# Tuning a helical minibinder against a Fic family protein

The starting design is a three-helix, 82-residue minibinder that lies across a largely hydrophobic face of its target, a Fic family protein from Actinomycetes. All structures and binding effects here are computed, not measured.

Target sequence: MTFEDICDFHYRFELIHPFQDGNGRVGRLVMFGQCLANGIMPFIVTDAEKAFYYRGLAEYEQTWGFLRDTLRHFQDLYVERYRRYLPTGG

Starting binder: MLTKRMRINILLDLLDEIGNPENIKKDFNKAYKKLVKEKKKEWDEKGVSPEERAEKMKFLLKIKAIMDAVAEYLVKELKKLQ

The binder's first helix sits against the target's Phe32, Met41 and Tyr82. Its second covers target Ile16 and Val26, and its third crosses target Phe9 and Gly33. Each mutant is built on, and compared with, the best design so far: the incumbent. Swaps always refer to binder residues.

## 1. Arg7→Ala, Leu14→Gln, Phe28→Tyr, Leu74→Val

Arg7 grazes target Leu36, Leu14 meets target Phe32, and Phe28 and Leu74 share target Leu29. Is this mutant a predicted improvement?

No, it's a big step backward, with no reliable pose. Adding polar groups to greasy contacts at 14 and 28 is a plausible cause.

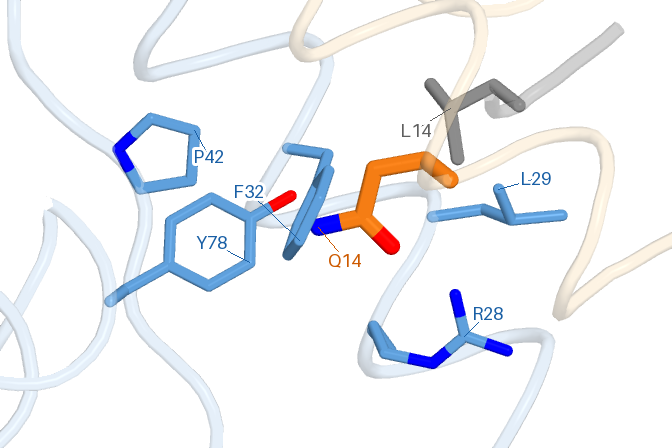
Leu14→Gln, overlaid on the earlier pose near target Phe32 and Tyr78, with the old side chain gray, the new one orange and target residues blue. Throughout, dashed lines are the polar contacts of just the one model drawn; only those that persist from model to model count as bonds in the text.

## 2. Leu2→Val, Lys34→His, Lys39→Tyr, Leu74→Gln

Leu2 rests on target Leu36, Gly39 and Ile40. The lysines touch target Phe19 and Ile16, and Leu74 covers target Leu29 and Gly33. Is binding expected to get worse?

Yes, much worse, and the binder finds no convincing placement. Gln74 may be costly, since burying an unpaired amide is unfavorable.

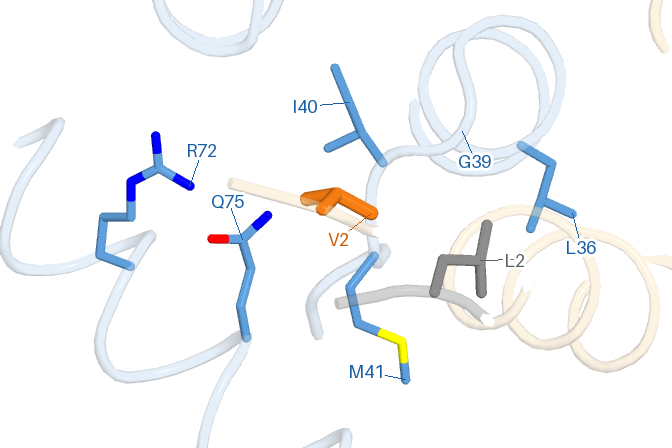
Leu2→Val, overlaid on the earlier pose beside target Leu36, Gly39 and Ile40.

## 3. Ile10→Leu, Leu14→Phe, Lys34→Tyr, Ile66→Met

Ile10 nestles among target residues including Phe32, Pro42 and Tyr78. Leu14, Lys34 and Ile66 touch target Phe32, Phe19 and Phe9, respectively. What's the computed verdict?

Strongly unfavorable, again without a trustworthy pose. Reshaping neighbors 10 and 14 together might crowd target Phe32.

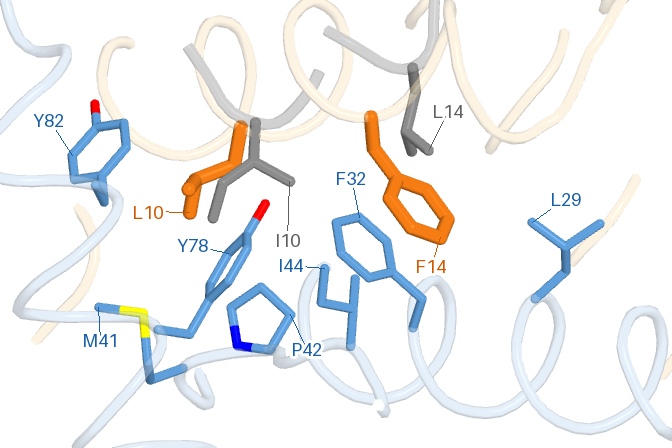
Ile10→Leu and Leu14→Phe near target Phe32, Pro42 and Tyr78.

## 4. Met1→Ser, Lys33→Arg, Leu35→Met, Phe59→Tyr

Met1 brushes target Leu86, and Lys33 has no lasting partner. Leu35 lies on target Ile16 and His17, and Phe59 on target Arg12 and Ile16. Could you check whether this makes a better predicted binder?

It does, and it becomes the incumbent. Met35 keeps leucine's partners and also reaches target Phe13, while Tyr59 loosens and Ser1 and Arg33 make no stable contact. Methionine's flexible reach is the likeliest explanation, though it isn't tested alone.

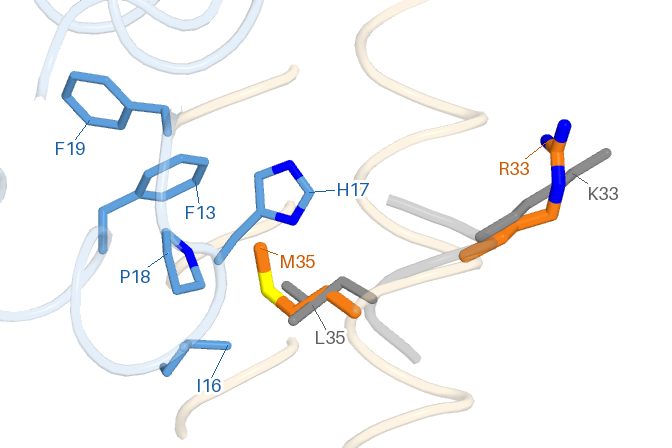
Leu35→Met and Lys33→Arg, with target Phe13, Ile16 and His17.

## 5. Ile10→Ala, Leu14→Ile, Ile18→Leu, Leu74→Val

Ile10 and Leu14 share target Phe32, Ile18 skims target Arg25, and Leu74 covers target Leu29 and Gly33. Does the modelled binding improve?

No, it's on par, so the incumbent stays. Ala10 and Val74 touch less, but Ile14 keeps target Phe32, and the binder's Arg7 and Asp13 gain hydrogen bonds that may compensate. Val74 alone probably doesn't explain the first mutant's result.

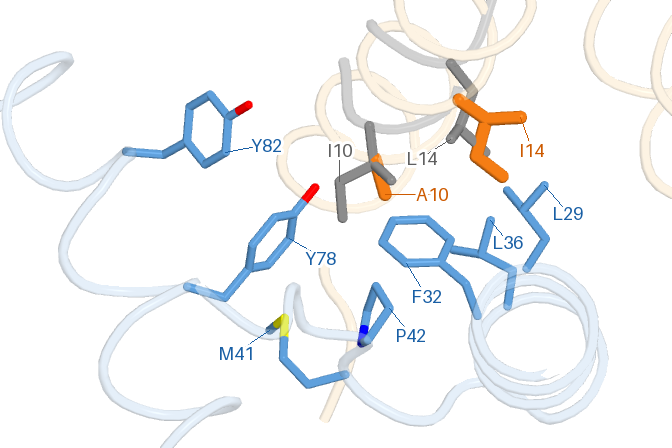
Ile10→Ala and Leu14→Ile around target Phe32, Leu36 and Tyr78.

## 6. Thr3→Ile, Asp13→Trp, Leu14→Trp, Asp27→Val

Thr3 touches target Pro87, Asp13 hydrogen-bonds to target Tyr82, Leu14 meets target Phe32, and Asp27 skims target Arg25 and Val26. Will predicted binding suffer?

Yes, badly. Trp14 adds target Leu29, but Trp13 loses the hydrogen bond and finds no replacement. The binder's Leu2 also slips off target Gly39 and Ile40, suggesting that the bulky rings unsettle the first helix.

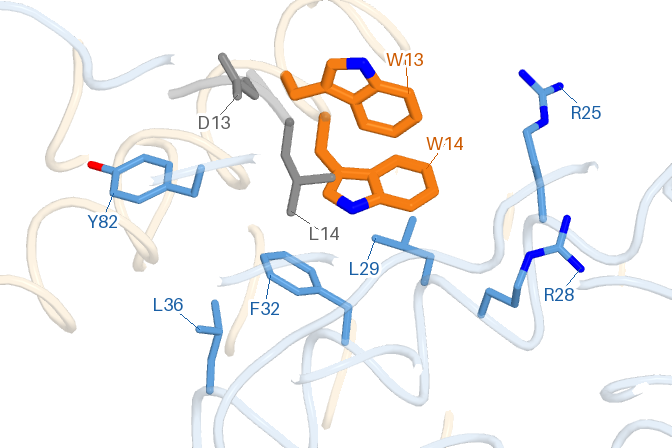
Leu14→Trp and Asp13→Trp near target Leu29, Phe32 and Tyr82.

## 7. Leu2→Ile, Thr3→Pro, Asn9→Ala, Ile63→Val

Leu2 sits by target Leu36, Gly39 and Ile40, and Thr3 by target Pro87. Asn9 hydrogen-bonds to target Tyr85, and Ile63 contacts target Phe9 and Phe13. How does the prediction come out?

Favorable: binding improves, and this is the new incumbent. Ile2 trades target Leu36 for Met41, and Pro3 lightly touches target Tyr85 and Leu86. Val63 keeps both phenylalanines, while Ala9 lies against target Tyr82 and Tyr85 without the hydrogen bond. Proline may stiffen the loop and alanine steady the helix, but the credit belongs to the set.

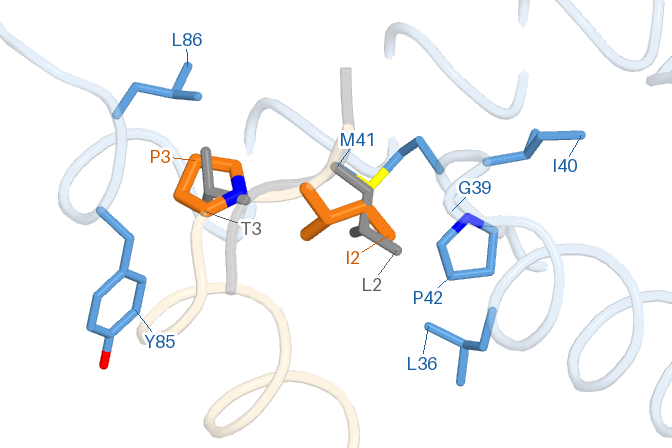
Leu2→Ile and Thr3→Pro beside target Ile40, Met41 and Leu86.

## 8. Ala9→Leu, Asp13→Glu, Leu14→Asn, Val70→Asn

Ala9 and Asp13 share target Tyr82. Leu14 now covers target Leu29 and Phe32, and Val70 sits on target Val30 and Gly33. Is this the better binder, as modelled?

No, it's far poorer, even though Glu13 gains a salt bridge to target Arg81 and Asn14 a hydrogen bond to target Tyr78. Stripping water from the asparagines on a greasy surface probably costs more than those bonds repay.

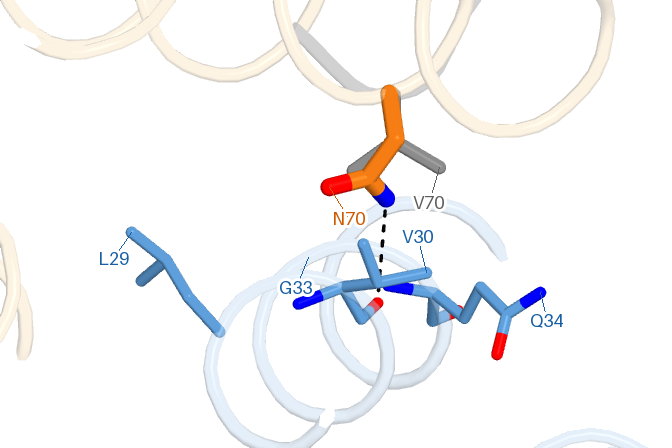
Val70→Asn against target Val30 and Gly33.

## 9. Ile10→Thr, Leu14→Met, Lys39→Asn, Val63→Ala

Ile10 and Leu14 flank target Phe32, Lys39 leans on target Ile16, and Val63 meets target Phe9 and Phe13. Should we expect an improvement?

No, it's a long step back. Asn39 hydrogen-bonds to the backbone of target Ile16, but Thr10 retains only target Tyr78, Met14 loses target Leu29, and Ala63 hardly reaches its partners. Since Ala10 was tolerated, threonine's polarity or the combined loss of packing is a likelier cause than size at 10.

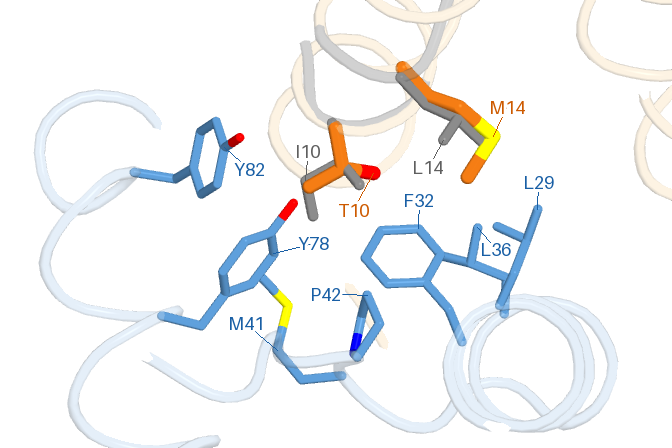
Ile10→Thr and Leu14→Met near target Leu29, Phe32 and Tyr78.

## 10. Ser1→Leu, Arg7→Tyr, Asp27→Glu, Ile66→Met

Ser1, Arg7 and Asp27 only brush target Gly39, Leu36 and Val26, respectively, while Ile66 rests on target Phe9. Does computed binding weaken?

No, it's about equal, and the incumbent stands. Tyr7 settles on target Leu36, and Met66 extends to target Met1 and Gln34. These additions may be too peripheral to matter.

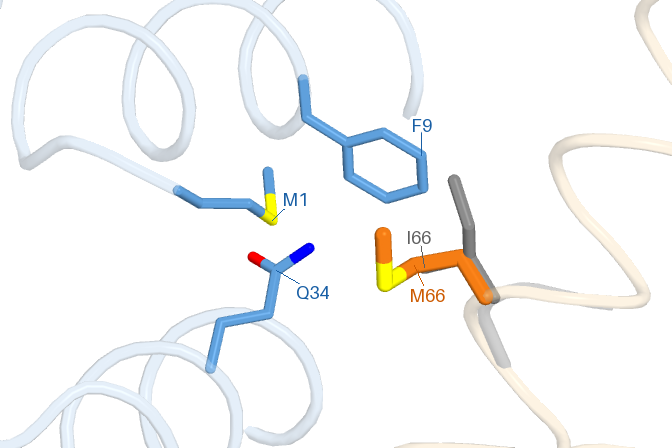
Ile66→Met with target Met1, Phe9 and Gln34.

## 11. Met6→Lys, Met67→Val, Val70→Thr, Tyr73→Ile

Met6 fills a hollow lined by target Met41, Val79, Tyr82, Tyr85 and Leu86. Met67 touches target Phe13, Val70 covers target Val30 and Gly33, and Tyr73 hydrogen-bonds to the backbone of target Leu36. What's the predicted verdict?

Very unfavorable, with no dependable pose. Lys6 would put a charge in a hydrophobic hollow, and Ile73 has no hydroxyl for the hydrogen bond. Either could hurt.

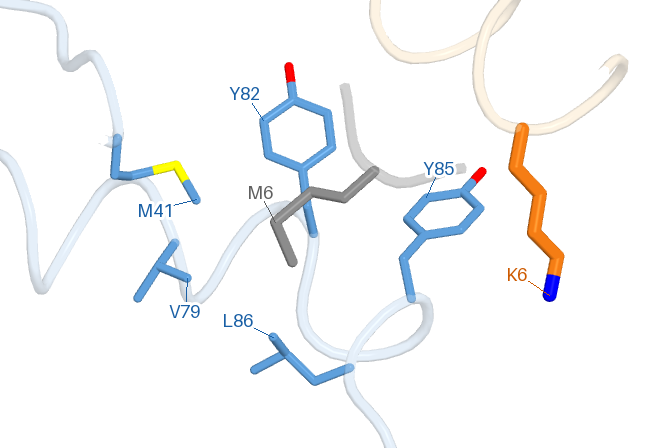
Met6→Lys, overlaid on the earlier pose among target Met41, Val79 and Tyr82.

## 12. Ile2→Trp, Met6→Ser, Lys39→Leu, Leu74→Met

Ile2 and Met6 share target Met41, Lys39 touches target Ile16, and Leu74 covers target Leu29 and Gly33. Does this one beat the incumbent in the predictions?

No, it's a much poorer binder. Ser6 only skims target Tyr82 and Leu86, Trp2 leaves target Gly39 and Ile40, and Met74 loses target Leu29. Emptying the hollow around position 6 looks especially costly.

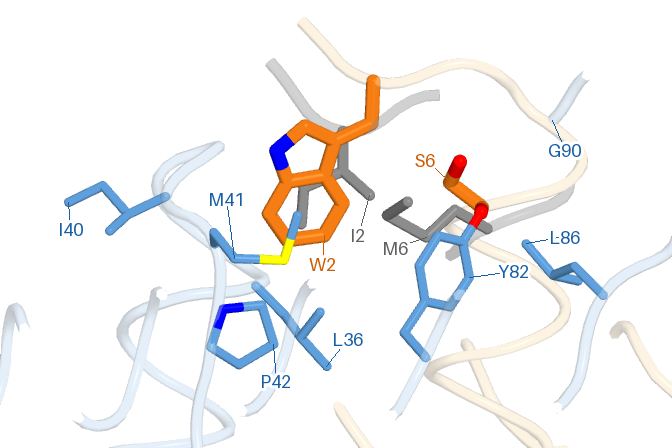
Ile2→Trp and Met6→Ser near target Met41, Tyr82 and Leu86.

## 13. Pro3→Ala, Ile24→Ala, Ala31→Asn, Leu60→Ala

Ile24 contacts target Leu29 and Ala31 target Val26. Pro3 grazes target Tyr85 and Leu86, and Leu60 grazes target Ile16. Is an improvement predicted?

No, it's a major setback, and no clear pose emerges. Asn31 may fit poorly against the valine, and trimming 24 and 60 could weaken the binder's own fold.

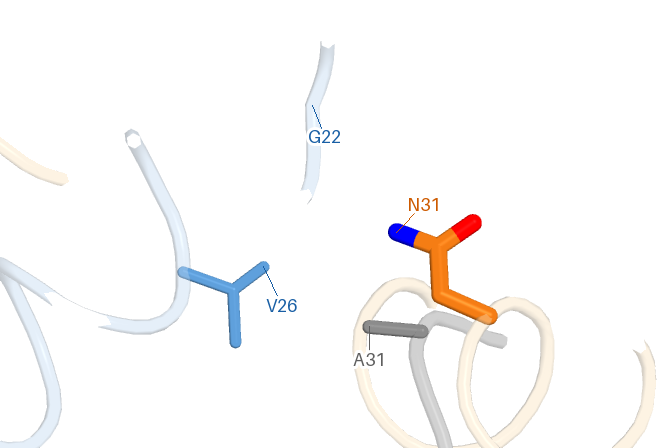
Ala31→Asn, overlaid on the earlier pose beside target Gly22 and Val26.

## 14. Lys34→Tyr, Glu38→Gln, Lys39→Asn, Leu60→Met

Lys34 skims target His17, to which Glu38 hydrogen-bonds. Lys39 and, more lightly, Leu60 touch target Ile16. Is this mutant expected to bind worse?

No, about equally, leaving the incumbent in place. Gln38 gives up its hydrogen bond, while Tyr34 forms one to target Gln20 and Asn39 to the backbone of target Ile16. This edge seems to accept alternative polar contacts.

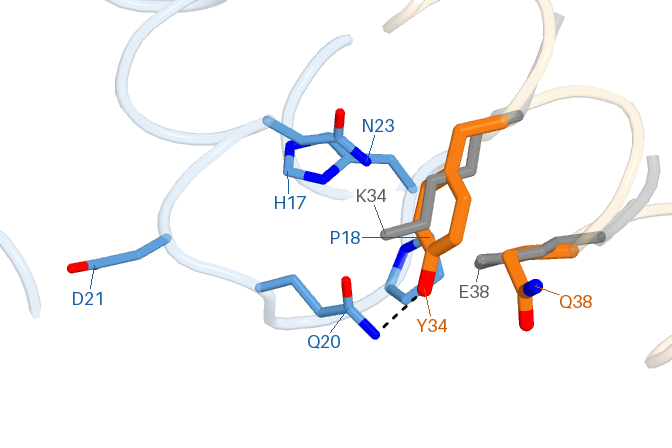
Lys34→Tyr and Glu38→Gln by target His17, Pro18 and Gln20.

## 15. Ile2→Gln, Arg5→Tyr, Ile24→Trp, Val70→Trp

Ile2 lies along target Gly39 to Met41, and Arg5 brushes target Tyr85. Ile24 meets target Leu29, and Val70 faces target Val30 and Gly33. Where does the modelled verdict fall?

Heavily against. Trp70 spreads over target Leu29, Phe32, Gly33 and Leu36, but the pose shifts. Gln2 nearly loses contact, and the binder's Met6 leaves target Val79, Tyr85 and Leu86. Tryptophan probably wedges apart a close fit over the glycine.

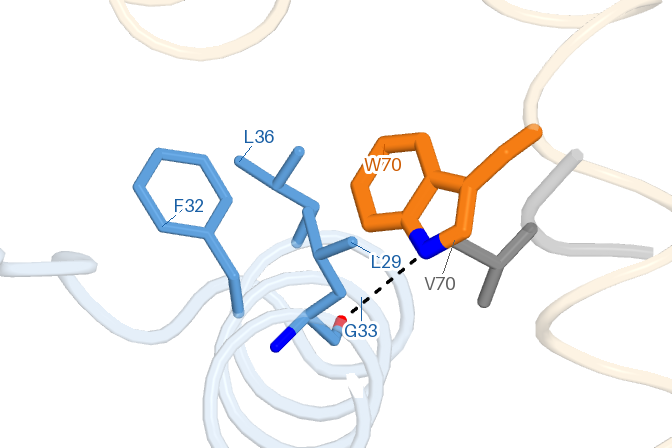
Val70→Trp near target Leu29, Phe32 and Gly33, with the old binder overlaid on the new pose.

## 16. Pro3→Arg, Ala31→Val, Val63→Trp, Ile66→Glu

Pro3 skims target Tyr85 and Leu86, and Ala31 touches target Val26. Val63 and Ile66 share target Phe9. Would this be the better predicted binder?

No, it's a poorer one. Val31 and Trp63 touch more of the target, and Glu66 hydrogen-bonds to target Gln34. However, Arg3 finds no partner and the binder's Ile2 loses its hold, perhaps because proline was organizing that loop.

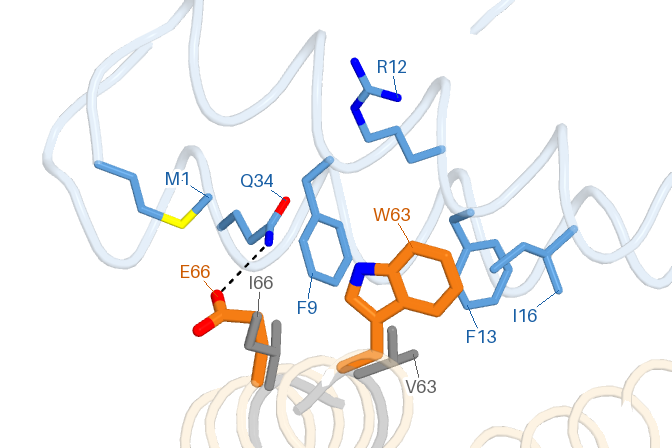
Val63→Trp and Ile66→Glu near target Phe9, Phe13 and Gln34.

## What this target wants

The best design is mutant 7, which ranks above the start with a confidently predicted interface. It carries Met1→Ser, Leu2→Ile, Thr3→Pro, Asn9→Ala, Lys33→Arg, Leu35→Met, Phe59→Tyr and Ile63→Val.

Final binder: SIPKRMRIAILLDLLDEIGNPENIKKDFNKAYRKMVKEKKKEWDEKGVSPEERAEKMKYLLKVKAIMDAVAEYLVKELKKLQ

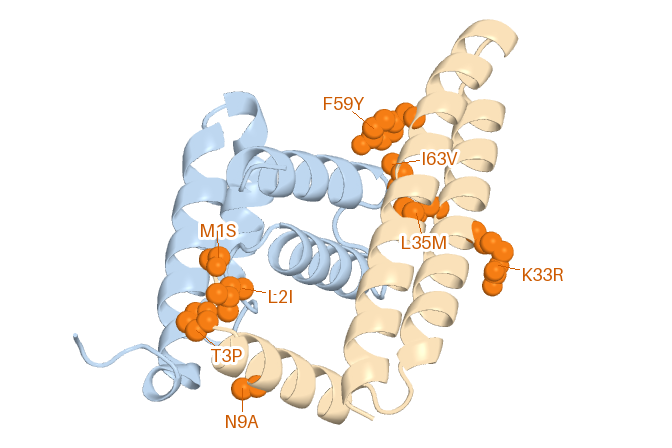
The final complex, with the target pale blue, the binder pale orange and side chains changed from the start as orange spheres.

Because swaps came in groups, individual preferences remain inferences. The predictions favor well-fitted hydrophobic side chains: Ile2 on the target's Gly39 to Met41 loop, Met6 in the hollow by target Val79, isoleucine (or alanine) at 10, and leucine or isoleucine at 14 against target Phe32. The binder's Ile24, Phe28 and Leu74 cover target Leu29, its Met35, Val63 and Met67 gather around target Phe13, and compact Val70 suits target Gly33.

The favored designs also keep hydrogen bonds from binder Asp13 to target Tyr82 and from binder Tyr73 to the backbone of target Leu36. Binder positions 34, 38, 39 and 66 allow some variety. The predictions argue against polar or charged residues at 6, 10, 14, 70 and 74, and against bulky rings at 14 and 70. Extra contacts seem to help little when they displace those already holding the binder in place.